Substitutions in a minibinder against a BON domain protein

The target was a BON domain-containing protein from Actinophytocola xanthii: MVDENGGREQREEADMSTAVMGLDEEIRERVERAVAAAAPAEHAVVTASVDRGVVLLVGRVEYHATLPAVERAVRAVPGVVEVRNRIGYLWGDGSGRGA

The starting design was a helical minibinder of 94 residues: MSLKELLEKLIEEFMKDVPESENLKKIYYITLLMEMIDKVEEIVEVTDKQNKKMFKVLKKLNKEVRKAVKKGESEEKIKELHLKAVDKIIEILQ

Here is the predicted structure of the unmutated complex.
């Protein structure tokens, strides 16, 4: 009748794993909304992944201004610890379309 | 080796090592899309009109792949989506 301690250890470990994945999933959802707002699909193909609050941004954007706008919007999301920006420009490095 | 063959080879190589988790798959397939763009730009001088048309093809490909990953569709289905996009890209670049 005293097996509860062993079960508690397994439950705590599983609960912590679930909580970490849940936090990252909430952050990812907010990041994806921030990306969609800053980089509308008409002018960008961008995806984000989140791992322990570190956001990796990958993809291509049509306009120069979109890249810093996306990064700034993502940095503002609660829970984001670091942003690793791997977004490039569609028409070569640093040669986005001006307007 | 033709641009079409190079893109098909790139896709085949990526399909060998597709990660299992949905989160890693998202990054993996967008990385493939970026590599396809880079390969085209490396080999072909693309006009602004062609670039715009190719971007539309790649946006549609990304949307279809994201849906397929979320639905748990097979890697063979996802490969077919990429190969269809290659055909459209080659047609634009003629």
């Amino acid at each position: 009748m005293v097996d509860e301690n062993g079960g508690r250890e397994q439950r705590e470990e599983a609960d912590m794993s679930t909580a970490v994945m849940g936090l990252d999933e909430e952050i990812r959802e907010r990041v994806e909304r921030a990306v969609a707002a800053a980089a509308p699909a008409e002018h960008a193909v961008v995806t984000a992944s989140v791992d322990r609050g570190v956001v990796l941004l990958v993809g291509r954007v049509e306009y120069h201004a979109t890249l810093p706008a996306v990064e700034r919007a993502v940095r503002a999301v609660p829970g984001v610890v670091e942003v690793r920006n791997r977004i490039g420009y569609l028409w070569g490095d640093g040669s986005g379309r001006g307007a | 080796m033709s641009l079409k063959e190079l893109l098909e080879k790139l896709i085949e190589e990526f399909m060998k090592d597709v990660p299992e988790s949905e989160n890693l798959k998202k990054i993996y397939y967008i990385t493939l899309l970026m590599e396809m763009i880079d390969k085209v730009e490396e080999i072909v001088e693309v006009t602004d009109k062609q670039n715009k048309k190719m971007f539309k093809v790649l946006k549609k490909l990304n949307k279809e792949v994201r849906k397929a990953v979320k639905k748990g569709e097979s890697e063979e289905k996802i490969k077919e989506l990429h190969l269809k996009a290659v055909d459209k890209i080659i047609e634009i670049l003629q």

The site centred on target strands carrying Val45, Thr47, Val58 and Arg60, bordered by loops bearing Glu42, His43, Glu62, Leu90 and Trp91 and a helix bearing Glu25 and Arg28. The binder faced it with its second and third helices. All structures and outcomes here were computed predictions, with no experimental check. Each trial altered the best design so far, called the parent, and substitutions were kept only when the design ranked higher.

Trial 1 changed Ile30 to Glu, and the design ranked lower. From the second helix, isoleucine had rested on the target's Val45, Thr47 and Val58; with glutamate, the binder could not be placed reliably. Burying a charge on this largely nonpolar patch was probably costly.

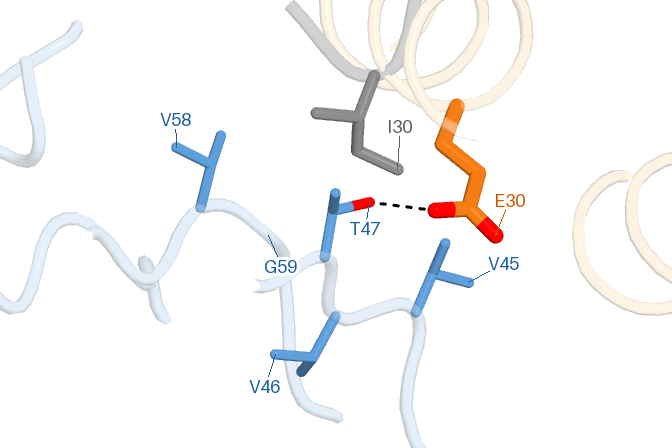
Ile30 to Glu near target Val45, Thr47 and Val58, with the old side chain gray, the new one orange and target residues blue. In every panel, a dashed line is a polar contact in that particular model; the text goes by what most predictions agree on, which may be fewer bonds.

Trial 2, Leu33 to Trp, had a positive predicted effect and gave a new parent. Leucine in the second helix had only grazed target Val45, whereas tryptophan lay against both Val45 and Arg60. It may have been a better neighbour than leucine for the positively charged arginine.

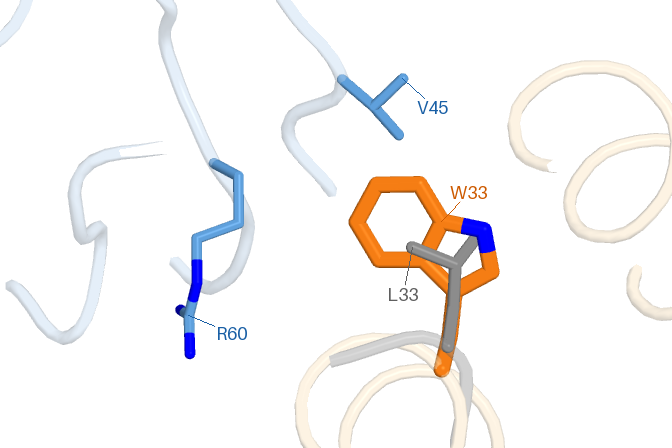
Leu33 to Trp beside target Val45 and Arg60.

Trial 3 combined Glu41 to Met with Arg66 to Lys. Predicted affinity rose, and both were kept. Glu41 had leaned on target Trp91 and Arg66 had brushed target Thr47, but neither replacement made a lasting contact. The contacts did not explain the gain, and neither substitution could be credited alone.

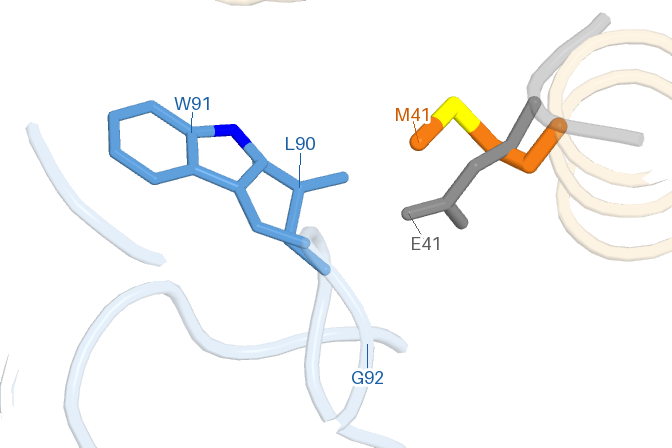
Glu41 to Met near target Leu90 and Trp91.

In trial 4, Ile37 to Leu, predicted affinity fell. Both side chains reached from the second helix to target Leu90, so the contacts offered no explanation for the difference between these isomers.

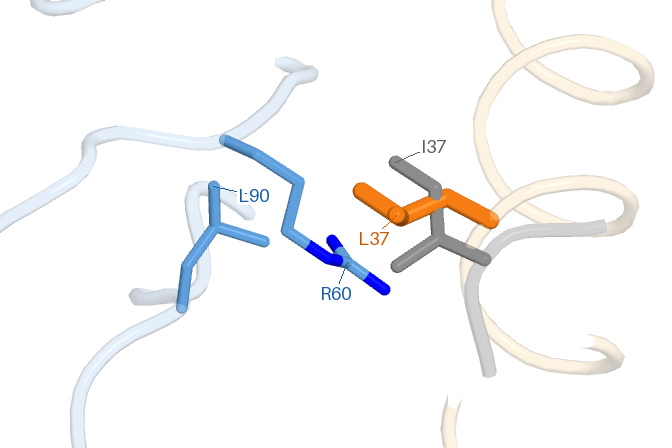
Ile37 to Leu with target Arg60 and Leu90.

Trial 5 changed Phe55 to Met and ranked far lower. On the third helix, the ring had nestled against target His43, Ala44, Val45 and Leu90. Methionine retained only Leu90, which binder Ile37 no longer touched. A flexible chain apparently could not replace the broad, flat ring.

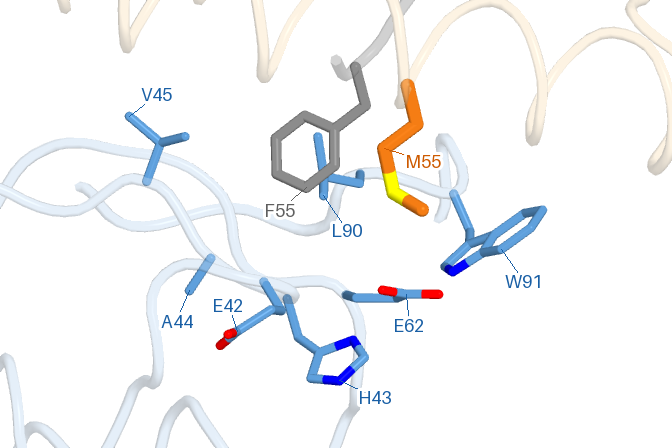
Phe55 to Met among target His43, Ala44, Val45 and Leu90.

Trial 6 paired Leu6 to Gln with Ile30 to Ala, and the predicted effect was negative. Position 6, in the first helix, had no stable target contact either way. Ala30 kept target Thr47 but lost Val58, and binder Lys59 lost its hydrogen bond to target Glu42. Reduced packing was a plausible cause, although Gln6 might also have unsettled the binder's fold.

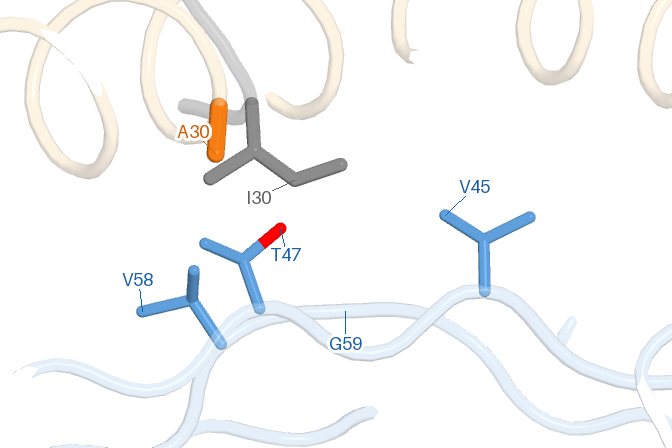
Ile30 to Ala facing target Thr47 and Val58.

With Lys59 to Glu in trial 7, predicted affinity fell sharply. This third-helix lysine had donated a hydrogen bond to the backbone of target Glu42 and lain against Val45. Glutamate cannot donate that bond and may have been repelled by Glu42; no dependable binding arrangement emerged.

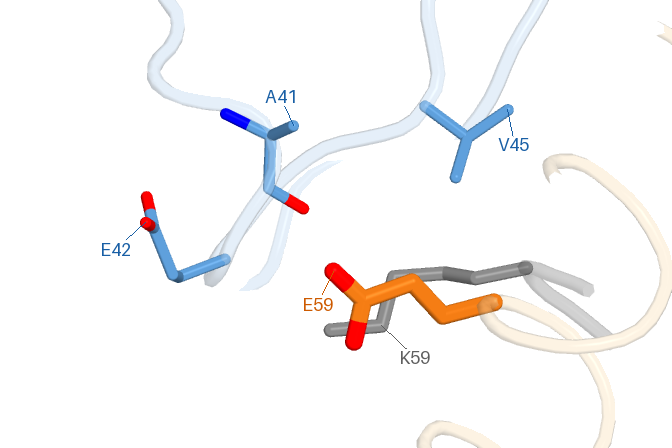
Lys59 to Glu near target Ala41, Glu42 and Val45.

Trial 8, Ile30 to Val together with Asn62 to Leu, ranked lower. Val30 still met target Thr47 and Val58, and Leu62 still met target Val45. Elsewhere, binder Ile27 gained target Ala48 while binder Ile37 lost target Leu90. These shifts did not clearly implicate either substitution.

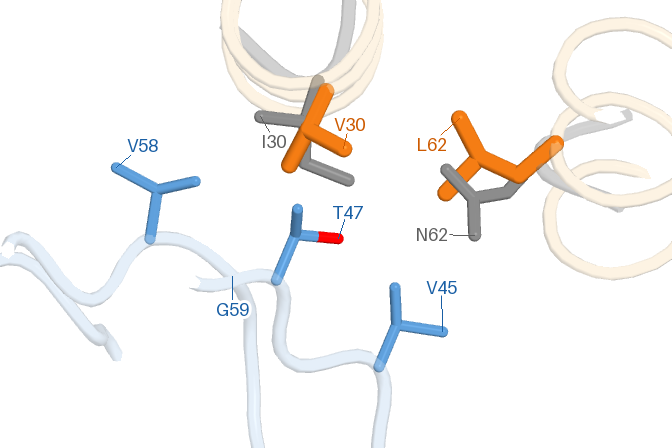
Ile30 to Val and Asn62 to Leu with target Val45, Thr47 and Val58.

Trial 9 changed Lys52 to Leu, with a negative predicted effect. The third-helix lysine had lightly touched target Glu62 and Trp91; leucine held neither, and binder Met34 lost target Val58. Removing a positive charge near Glu62 may have mattered.

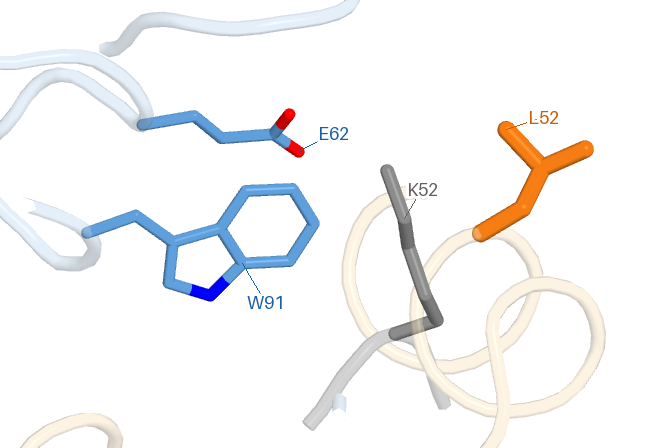
Lys52 to Leu beside target Glu62 and Trp91.

Trial 10 joined Ile27 to Leu with Phe55 to Tyr, and the design ranked much lower. Ile27 had sat on target Ser49, and Phe55 against target His43, Ala44, Val45 and Leu90. The variant's placement was uncertain, and this trial could not separate the two effects.

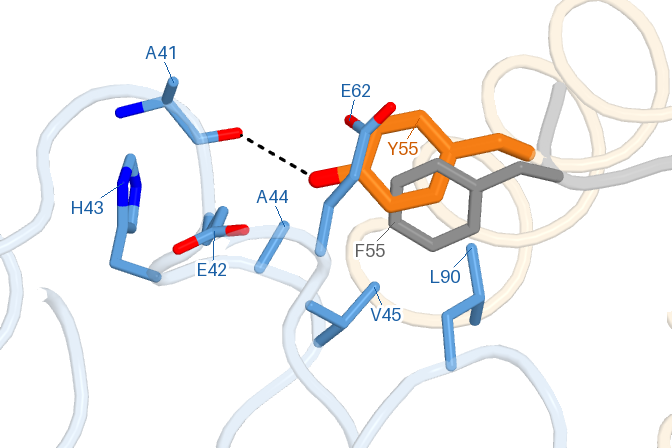
Phe55 to Tyr near target His43, Ala44, Val45 and Leu90.

In trial 11, Lys59 to Asn, the predicted effect was strongly negative. The model found no convincing placement for the binder. Asparagine can donate hydrogen bonds, but it probably lacked the reach or charge that let lysine engage the backbone of target Glu42 while covering Val45.

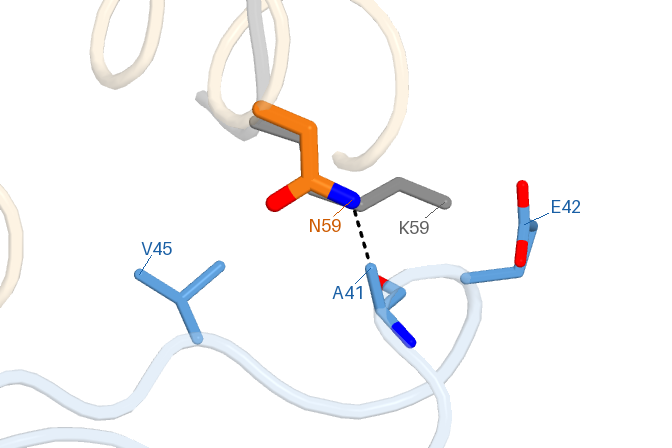
Lys59 to Asn with target Ala41, Glu42 and Val45.

Trial 12 changed Trp33 to Glu, ranked higher and became the parent. Glutamate gave up tryptophan's packing on target Val45 and Arg60 and made no persistent contact itself. Binder Ile27 gained target Val58 and binder Lys66 hydrogen-bonded to target Thr47, while binder Met34 and Ile37 lost packing. Bulk at position 33 was evidently dispensable; altered seating or longer-range attraction to Arg60 might have helped.

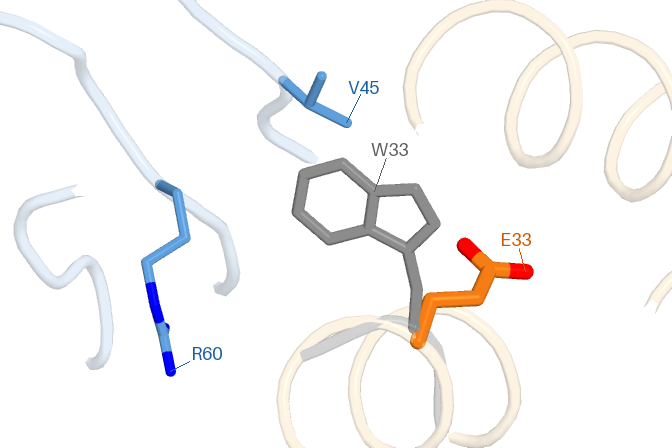
Trp33 to Glu near target Val45 and Arg60.

Trial 13 made Phe55 to Tyr alone, and predicted affinity fell steeply. Tyrosine kept target Leu90 but lost His43, Ala44 and Val45, and the bond from binder Lys59 to target Glu42 disappeared. The added hydroxyl seemingly did not fit this pocket.

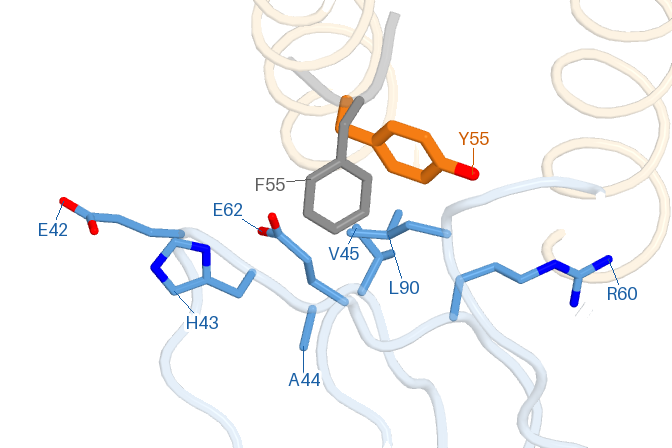
Phe55 to Tyr among target Glu42, His43, Ala44, Val45 and Leu90.

Trial 14, Lys66 to Gly, left the ranking about level, and the parent stayed. Glycine lost the hydrogen bond and packing with target Thr47, while binder Lys52 gained a salt bridge to target Glu62. Either the changes offset each other or Lys66 contributed little.

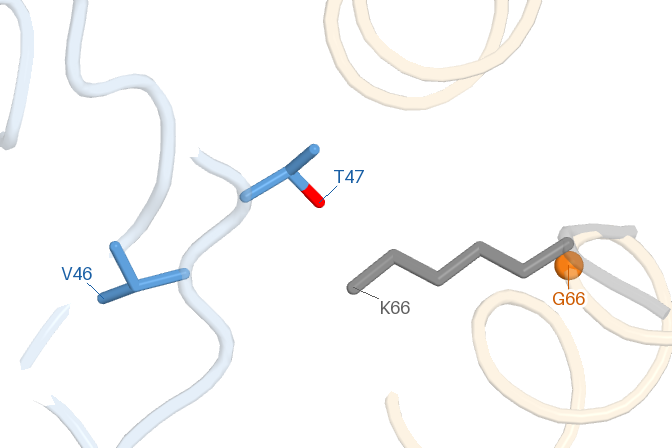
Lys66 to Gly beside target Val46 and Thr47.

In trial 15, Lys39 to Leu, predicted affinity rose greatly, and the substitution was kept. Neither residue made steady contact with the target. However, binder Lys52 formed a salt bridge with target Glu62, and binder Phe55 gained target Arg60 and Val61. The benefit was presumably indirect, perhaps through a better-supported second helix.

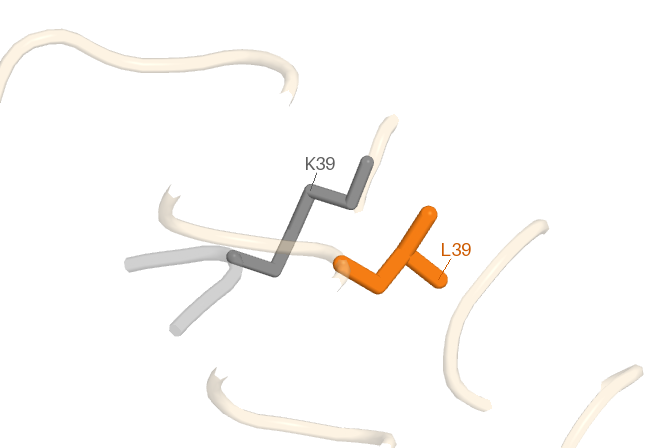
Lys39 to Leu, with no target residue near enough to be drawn.

Trial 16 changed Ile27 to Asn, with a large negative predicted effect. This second-helix isoleucine had covered target Thr47, Ala48, Ser49 and Val58, which asparagine merely skimmed. Binder Asn23 also lost target Glu25 and Arg28. A polar amide was probably a poor match for this strand surface.

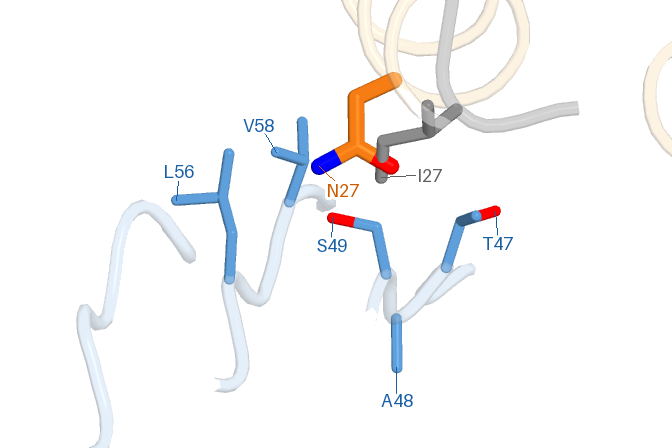
Ile27 to Asn over target Thr47, Ala48, Ser49, Leu56 and Val58.

Trial 17, Leu58 to Thr, ranked far below the parent. Leucine on the third helix had pressed against target Arg60, whereas threonine made no lasting contact. Its shorter reach and weaker preference for helices could both have contributed.

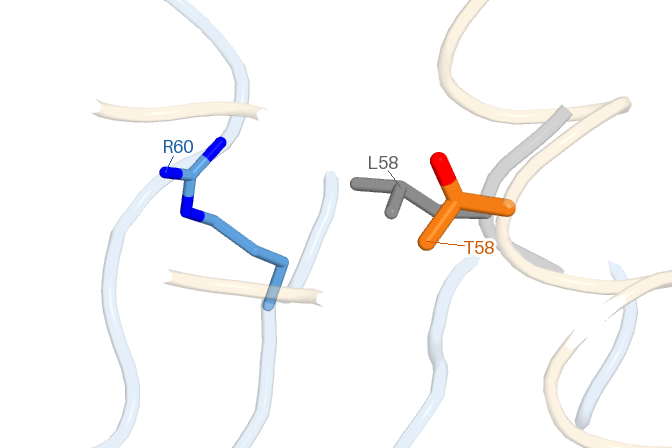
Leu58 to Thr beside target Arg60.

Trial 18 changed Phe55 to Val, and predicted affinity fell a long way. The ring had touched target His43, Ala44, Arg60, Val61, Glu62 and Leu90, but valine reached only Leu90. Being nonpolar was apparently insufficient without phenylalanine's size and shape.

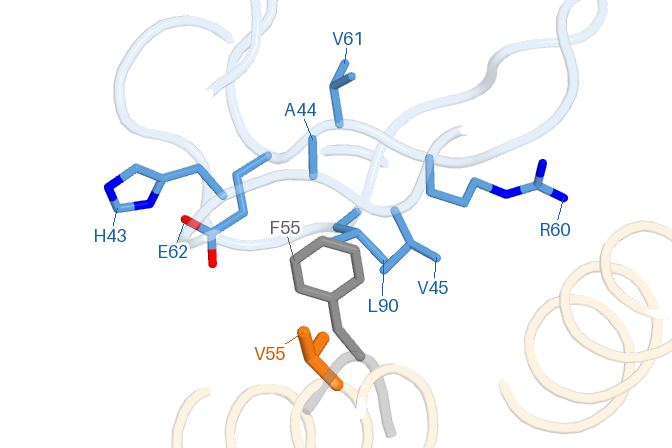
Phe55 to Val among target His43, Ala44, Arg60, Val61, Glu62 and Leu90.

In trial 19, Ile37 to Trp, the predicted effect was roughly neutral, so isoleucine remained. It had only grazed target Arg60, while tryptophan rested on Arg60 and Leu90. Binder Lys52 lost target Trp91 and binder Phe55 lost target Val61, possibly cancelling the gain.

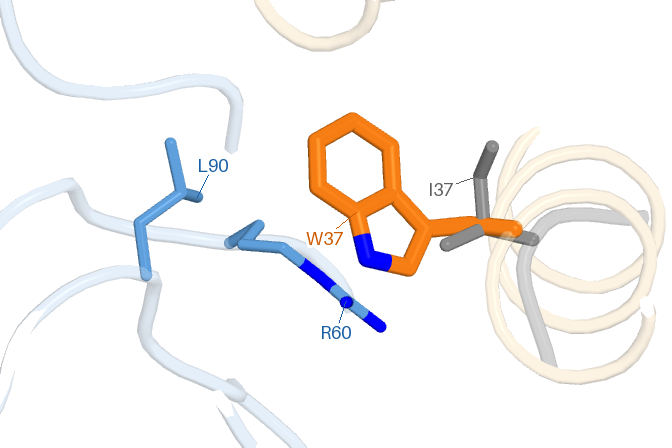
Ile37 to Trp with target Arg60 and Leu90.

The best design came from trial 15 and carried Leu33 to Glu, Lys39 to Leu, Glu41 to Met and Arg66 to Lys. It ranked far higher than the start, with a confidently predicted interface.

Its sequence was: MSLKELLEKLIEEFMKDVPESENLKKIYYITLEMEMIDLVMEIVEVTDKQNKKMFKVLKKLNKEVKKAVKKGESEEKIKELHLKAVDKIIEILQ

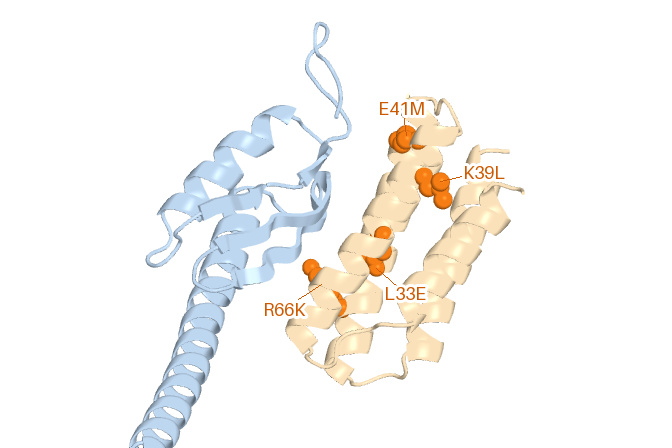
The whole final complex, with the target pale blue, the binder pale orange and side chains that differ from the start as orange spheres.

Against this target, the predictions favored nonpolar packing on the strands, with polar contacts around the edge. Binder position 55 called for phenylalanine, as methionine, tyrosine and valine all ranked far lower. Isoleucines at 27 and 30 suited the surface around target Thr47 and Val58, and leucine at 58 suited target Arg60. Lysine was favored at 59, reaching the backbone of target Glu42, and at 52, pairing with target Glu62.

The retained gains came from outside this core: glutamate at 33, leucine at 39, and methionine at 41 together with lysine at 66. Extra bulk at 37 brought no net benefit. The predictions thus favored tuning the surrounding positions while avoiding polar or charged side chains at 27 and 30, a short polar one at 58, and the loss of Phe55, Lys52 or Lys59.